Biochemist: The target is a bacterial YCII-related domain-containing protein. Which part of it does the nanobody face?

Target sequence: MQFIVIGRDGTDEGAMARRQAVRDNHLALAQKLKAEGKMLYAAALLDEEERMVGSAMFMEFEDRAALDAWLDVEPYIIGDVWRDIEVTQCKIPSFIKP

Starting nanobody: DVQLVESGGGSVQAGGSLRLSCAASGRTSSIKISAWFRQAPGKEREFVVAIGWRRGRTSYADSVKGRFTISVDNAKDTVYLQMNSLKPEDTAVYYCAALVVNPSGTRYRRYWGLGTQVTVSS

Structure prediction before any mutation:
Amino acid sequence: MQFIVIGRDGTDEGAMARRQAVRDNHLALAQKLKAEGKMLYAAALLDEEERMVGSAMFMEFEDRAALDAWLDVEPYIIGDVWRDIEVTQCKIPSFIKP
Amino acid sequence: DVQLVESGGGSVQAGGSLRLSCAASGRTSSIKISAWFRQAPGKEREFVVAIGWRRGRTSYADSVKGRFTISVDNAKDTVYLQMNSLKPEDTAVYYCAALVVNPSGTRYRRYWGLGTQVTVSS
Repeated sequence: MQFIVIGRDGTDEGAMARRQAVRDNHLALAQKLKAEGKMLYAAALLDEEERMVGSAMFMEFEDRAALDAWLDVEPYIIGDVWRDIEVTQCKIPSFIKP
Repeated sequence: DVQLVESGGGSVQAGGSLRLSCAASGRTSSIKISAWFRQAPGKEREFVVAIGWRRGRTSYADSVKGRFTISVDNAKDTVYLQMNSLKPEDTAVYYCAALVVNPSGTRYRRYWGLGTQVTVSS
């Protein structure tokens, strides 16, 4: 199953500090998920000043339970970086899929 | 929607223990992750501990590891934080938070309690 996951950061003054505090842990998990074929593509969302304000990811899991297991350990969720998370099931055309 | 009510805060001397509770109401079957955050005066709110409701997986901040224990009672929809070996540095308002999914499973949002004061004197 393929999903588009959009996490949006908080808008308070502490939001960037929370992202920075766990960013290394987030990137370490992302590298592992990419190596396992579970994180297909990822980008930081930027505002007009090029500050990071969220994340967008294309994810692939066996089922919804596997996606939920990822969310249990995601550093940007645990560290209160993403305060709004959208999960949309999708289908990536095979010639687009990385 | 979910409402969160913290209790169990108070004053204790260094080395003492407190147990915080976070009672959840509303759509409690939709809670995925509960957490405790704390905020000392003049500081940013910081992560303390989290627990996944389905699998029970825990994550602790390094500053509390080995001293604090989080648990969930699914029958009472209540999350507990056992705080042992308390230090003056643990003085803060403690906030319960919950990550809740909507009925269609497409949107997750974090809800917060109002907080409970913990004061640790030396």

Structural biologist: A largely acidic helical stretch with exposed hydrophobic residues, the loop after it and a neighbouring strand, mostly between target R64 and V87. Numbering is sequential along each chain, not by an antibody scheme. All structures and binding outcomes here are computed predictions, not measurements.

Biochemist: The first round combines S59→Y, R107→D and Y108→W. Binder S59 grazes target I78, while in CDR3, R107 forms salt bridges with target D84 and E86. Binder Y108 hydrogen-bonds to target R64 and D68, lies against L71, I85 and V87, and pairs backbones with I85. Does this variant enhance binding?

Structural biologist: No, it greatly reduces predicted binding, and no reliable bound arrangement emerges. An aspartate facing two target carboxylates could be repelled, but the blame cannot be divided among the three mutations.

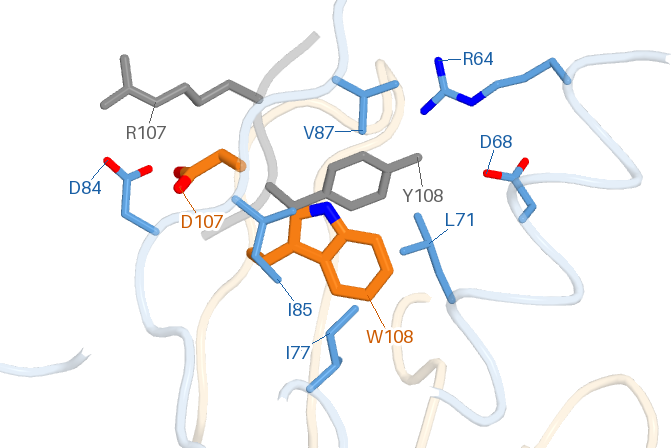
Binder Y108→W and R107→D, with old side chains gray, new ones orange, and target residues including R64, D68, D84 and I85 blue. Dashes in these pictures mark polar contacts in a single prediction; a bond that most other predictions lack is treated as absent in the text.

Biochemist: Next come I33→R, W53→L and R110→K. Binder I33 brushes target L71, D72 and I77, and binder W53 has no lasting contact. In CDR3, R110 packs and forms a salt bridge with target D80, and hydrogen-bonds to the I77 backbone. Better, worse or a tie?

Structural biologist: Worse, by prediction. K110 keeps the salt bridge but loses the packing and hydrogen bond, and binder L99 stops packing against target I85. Lysine may be a poor substitute for arginine's broad guanidinium group, though the other mutations could contribute.

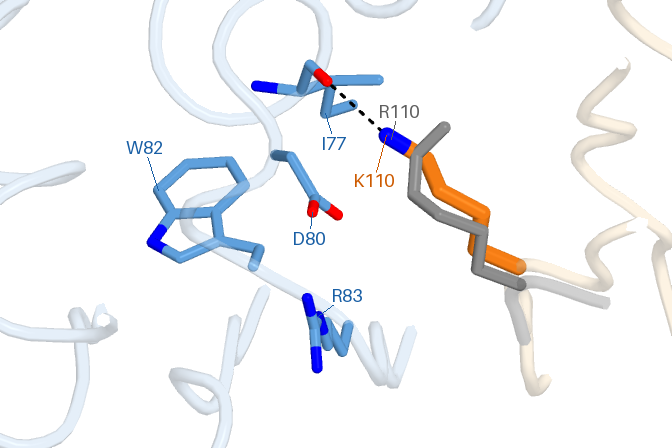
Binder R110→K beside target I77, D80, W82 and R83.

Biochemist: G105 in CDR3 hydrogen-bonds through its backbone to target R64. Will the target be bound less tightly after G105→Y?

Structural biologist: No, about equally tightly in the model. The backbone bond persists, and binder K32 gains contacts with target D68, L71 and D72, without a net benefit. The starting design remains our baseline.

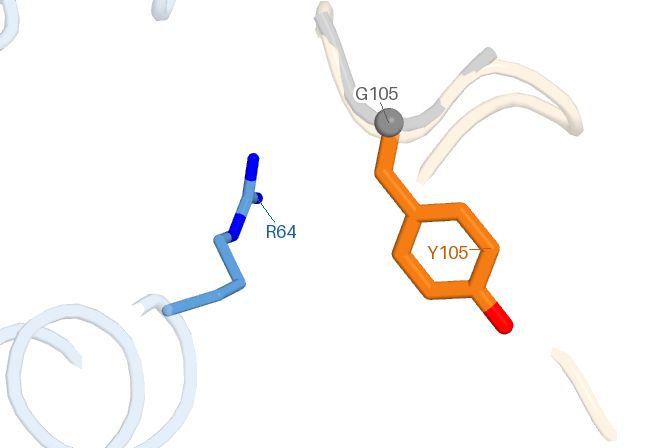
Binder G105→Y beside target R64.

Biochemist: L99 in CDR3 rests against target I77 and I85. Does L99→F enhance binding?

Structural biologist: No, it reduces predicted binding. Phenylalanine meets the same isoleucines, so the contacts don't explain the loss. Perhaps a larger, flat ring fits them less comfortably.

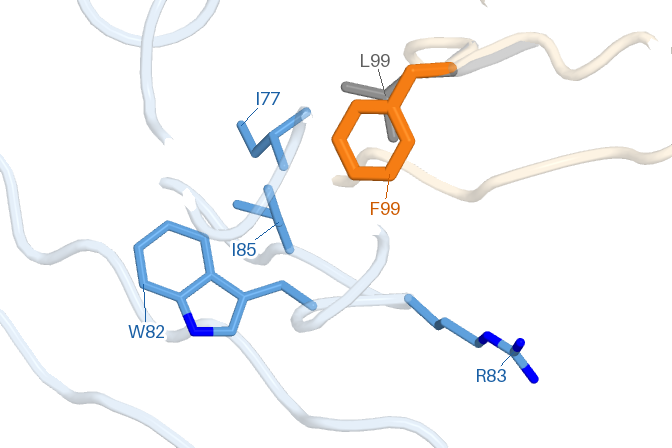
Binder L99→F with target I77, W82, R83 and I85.

Biochemist: Now S59→W, G105→W and R110→H together. The old binder residues respectively skim target I78, bond to R64, and hold I77 and D80. How would you tag it: better, worse or tie?

Structural biologist: Far worse, as computed. The nanobody cannot be placed with confidence, so there are no new contacts to interpret. Added bulk or the missing arginine might be responsible.

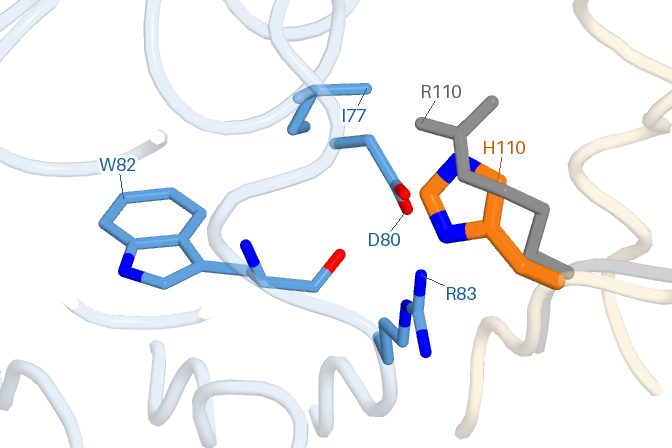
Binder R110→H near target I77, D80, W82 and R83.

Biochemist: T106 in CDR3 makes a backbone-to-backbone hydrogen bond with target V87. Is the target held less tightly after T106→H?

Structural biologist: No, predicted binding is about the same, and threonine stays. Histidine makes the same bond, presumably because it requires only main-chain atoms.

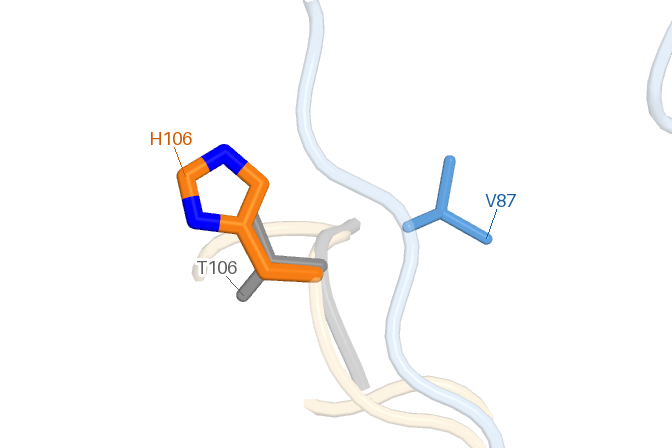
Binder T106→H beside target V87.

Biochemist: Back to binder G105 and its backbone bond to target R64. Does G105→S improve binding?

Structural biologist: No, modelled binding weakens, although the bond survives and binder R107 gains packing against target D84. The contacts offer no explanation, and size alone cannot be the reason, since tyrosine is tolerated.

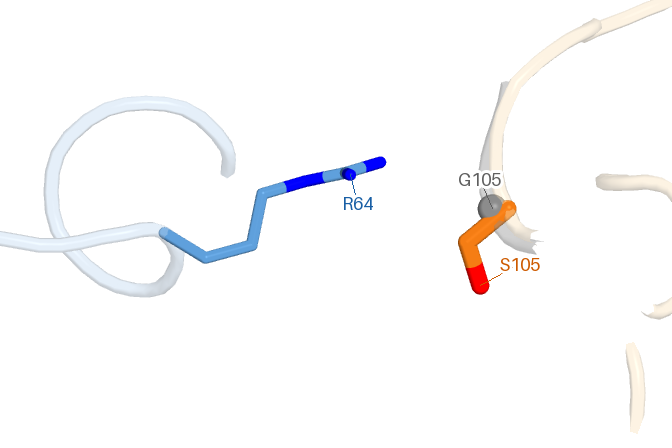
Binder G105→S beside target R64.

Biochemist: What about R110→H alone, replacing the arginine that engages target D80 and the I77 backbone? Better, worse or level?

Structural biologist: Far worse in the prediction. Histidine bonds to the backbone of target W82 but gives up both original partners, and binder L99 loses its packing with target I85. Being shorter and mostly neutral, histidine probably cannot span the same sites or complement D80. This mutation could by itself account for the poor result of the triple containing it.

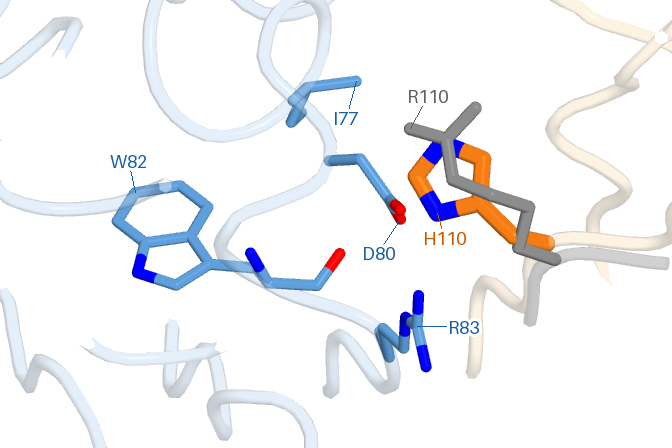
Binder R110→H with target I77, D80, W82 and R83.

Biochemist: I33 in CDR1 makes only glancing contact with target L71, D72 and I77. Will binding be looser after I33→M?

Structural biologist: No, it is predicted to be tighter, and this becomes the baseline. Methionine settles against target D72, I77 and I78; its flexible, unbranched chain likely reaches a surface that isoleucine only skims. Next door, binder K32 gains a hydrogen bond to the target D68 backbone, packing with L71 and a salt bridge to D72, while binder L99 loses packing with target I85. Those K32 gains also accompany the neutral G105→Y, which points to methionine's own packing as the advantage.

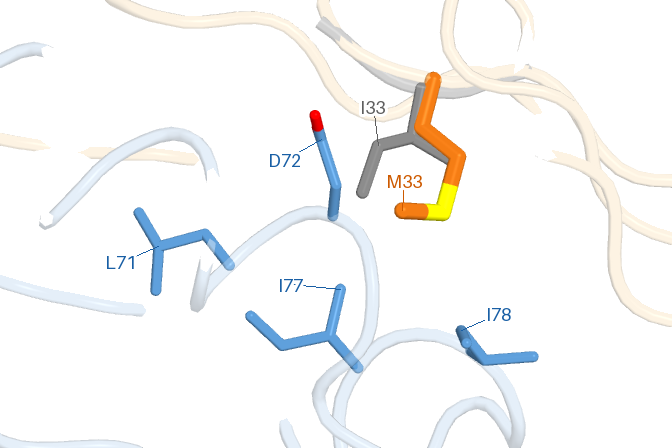
Binder I33→M among target L71, D72, I77 and I78.

Biochemist: Binder Y108 hydrogen-bonds to target R64 and D68, with its ring against L71, I85 and V87. Is Y108→F better, worse or a tie?

Structural biologist: A predicted tie, so tyrosine stays. Phenylalanine loses the hydroxyl's bonds but retains the packing and the backbone pairing with target I85. That suggests the ring matters more than the hydroxyl.

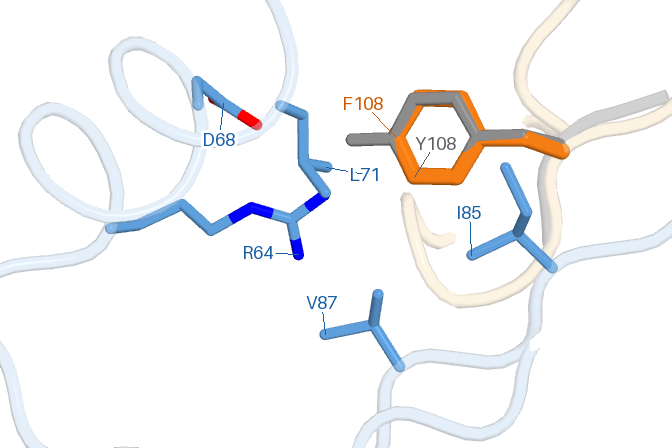
Binder Y108→F with target R64, D68, L71, I85 and V87.

Biochemist: K32 in CDR1 now bonds to the target D68 backbone, leans on L71 and pairs its charge with D72. Does K32→Y enhance binding?

Structural biologist: No, computed binding is essentially unaltered, and lysine stays. Tyrosine preserves the D68 and L71 contacts and hydrogen-bonds to D72, while binder Y108 loses its bond to target D68. A positive charge seems optional here.

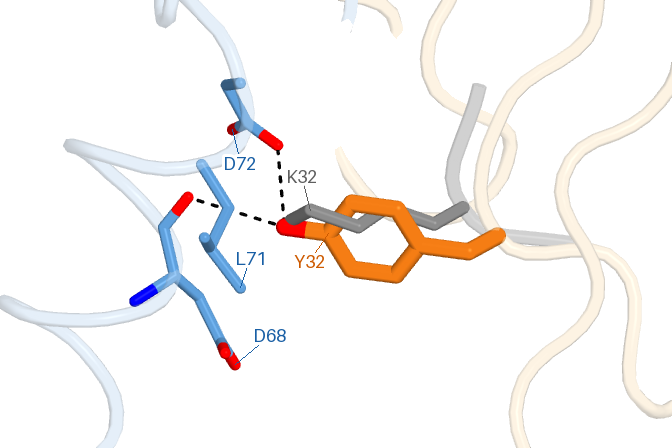
Binder K32→Y beside target D68, L71 and D72.

Biochemist: R57 in CDR2 lies against target V73. Will the target be bound less tightly after R57→T?

Structural biologist: No, more tightly according to the model, so T57 joins the baseline. Threonine only brushes target D72 and V73, leaving the gain unexplained by contacts. Possibly, restraining a long, charged arginine beside a valine costs more than it returns.

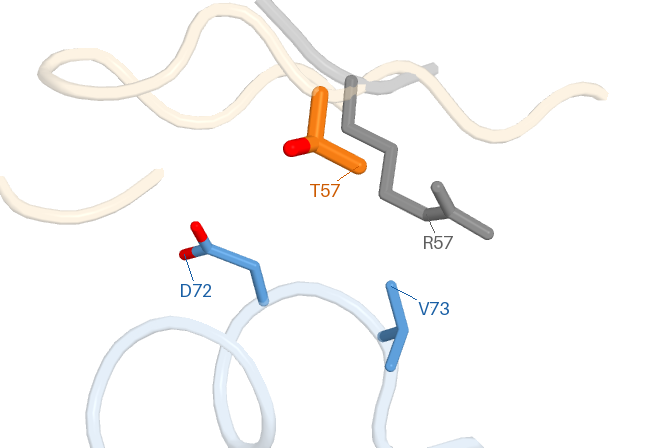
Binder R57→T near target D72 and V73.

Biochemist: Also in CDR2, take G52→A, G56→R and T58→I. G52 just reaches target D72, and the other two have no persistent partner. Better, worse or tie?

Structural biologist: Better, as predicted, and all three are carried forward. Alanine packs against target D72, and binder M33 gains packing with target I78. R56 and I58 still make no lasting contact. The added methyl may fill a small gap, and arginine may suit the acidic surface from a distance, but this round isolates neither effect.

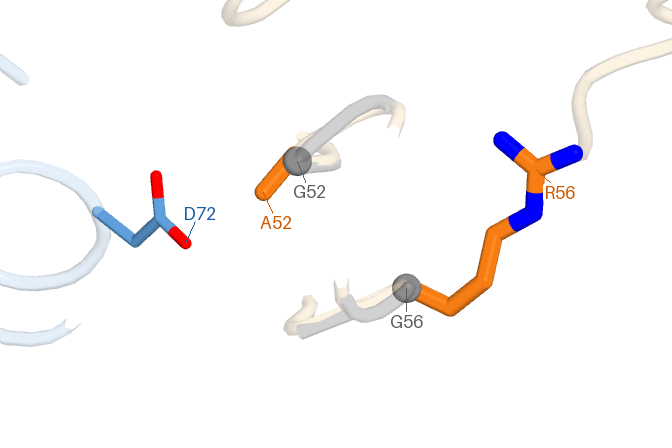
Binder G52→A and G56→R with target D72.

Biochemist: In CDR3, consider T106→R, Y108→V and R109→Y. T106 pairs with the target V87 backbone, Y108 engages target R64, L71, I85 and V87, and R109 now grazes target R83 and D84. Does this strengthen binding?

Structural biologist: No, predicted binding falls, and the nanobody shifts. R106 forms salt bridges with target D84 and E86, V108 lies against D84, and Y109 skims D80. The backbone pairing at 106 and 108 disappears, binder K32 loses its helix contacts, and binder E44 approaches the like-charged target D12 and E13. Losing the ring may unseat CDR3, though the mutations are not separated.

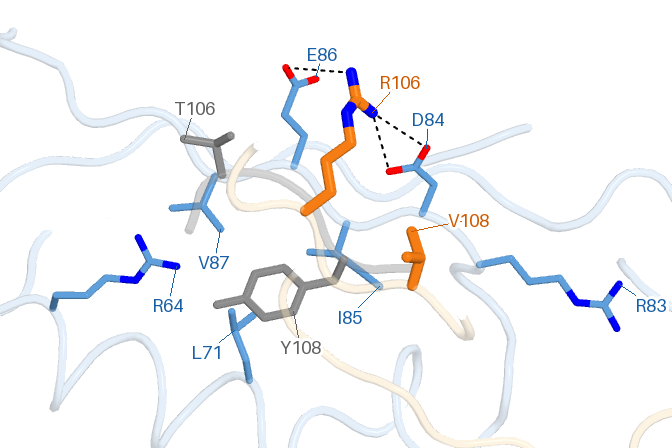
Binder Y108→V and T106→R with target residues including L71, D84, I85, E86 and V87.

Biochemist: Binder R107 has salt bridges to target D84 and E86, and lies along E86. Is binding less tight after R107→L?

Structural biologist: No, it is expected to be about as tight, and the baseline stands. Leucine loses both bridges and merely brushes target I85. Their attraction may be largely offset by the cost of taking water away from the charges.

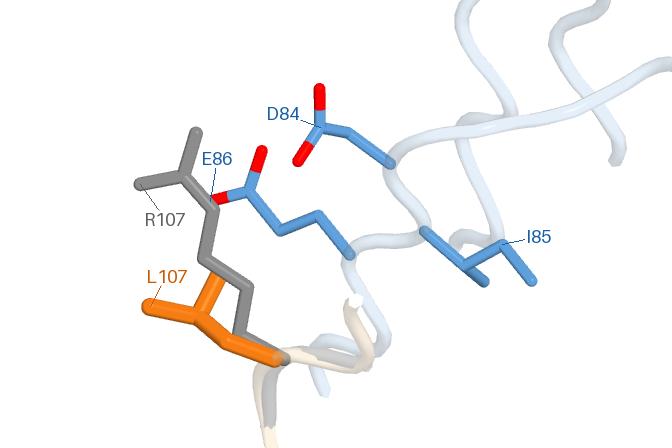
Binder R107→L beside target D84, I85 and E86.

Biochemist: Now S59→R, L99→N and Y108→W. In this baseline, binder S59 rests on target I78, and binder L99 lightly contacts target I77 and I85. Y108 still engages target R64, L71, I85 and V87. Does the combination enhance binding?

Structural biologist: No, modelled binding drops sharply. R59 keeps the I78 contact, but N99 only grazes I77. W108 retains L71 and I85 while losing R64 and V87, and binder K32 lets go of target D68, L71 and D72. A polar residue among isoleucines and an oversized ring are both plausible causes.

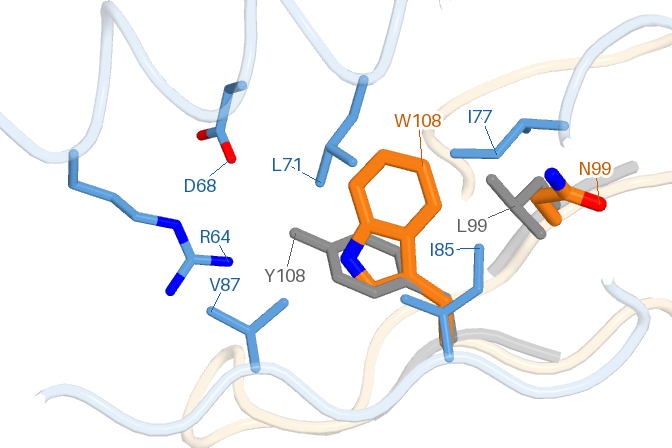
Binder Y108→W and L99→N with target residues including R64, L71, I77, I85 and V87.

Biochemist: And L99→G alone, at the leucine lying close to target I77 and I85: better, worse or tie?

Structural biologist: Far worse, by prediction. Glycine has no stable contact, and binder K32 again loses its hold on the helix. Leucine may fill space that supports the surrounding interface despite its light direct contact. With phenylalanine also unfavorable, a medium-sized hydrophobic side chain seems to fit best.

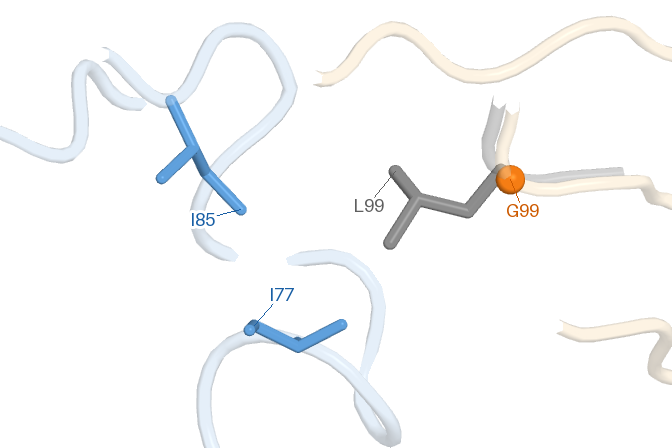
Binder L99→G beside target I77 and I85.

Biochemist: Which design comes out best overall?

Structural biologist: The one carrying I33→M, G52→A, G56→R, R57→T and T58→I. Its predicted binding is far better than the starting nanobody's, and its interface is modelled with confidence.

Final nanobody: DVQLVESGGGSVQAGGSLRLSCAASGRTSSIKMSAWFRQAPGKEREFVVAIAWRRRTISYADSVKGRFTISVDNAKDTVYLQMNSLKPEDTAVYYCAALVVNPSGTRYRRYWGLGTQVTVSS

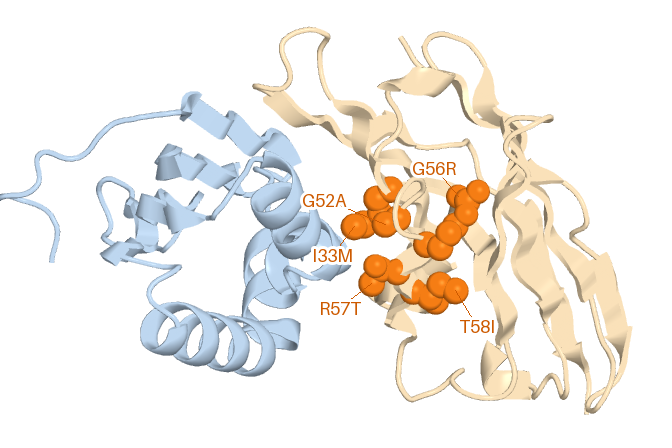
The final complex, with the target pale blue, the binder pale orange and side chains that differ from the start as orange spheres.

Biochemist: So what does this target want from a binder?

Structural biologist: The predictions favor a CDR3 that pairs its backbone with target I85 and V87. They favor tyrosine or phenylalanine at binder 108, leucine at 99, and arginine at 110 to join target D80 and the I77 backbone. Framework F37, F47 and W112 cover target I78 to D80, though no round tests them.

Against the target helix, they favor flexible, hydrophobic methionine at binder 33, threonine over arginine at 57, and A52, R56 and I58 as a group. Charge matters selectively: binder 32 tolerates tyrosine and 107 tolerates leucine, despite the lost salt bridges.

They disfavor histidine at binder 110, glycine or phenylalanine at 99, and serine at 105. Valine or tryptophan at 108, aspartate at 107, asparagine at 99 and lysine at 110 also warrant caution, although that evidence comes only from combined mutations.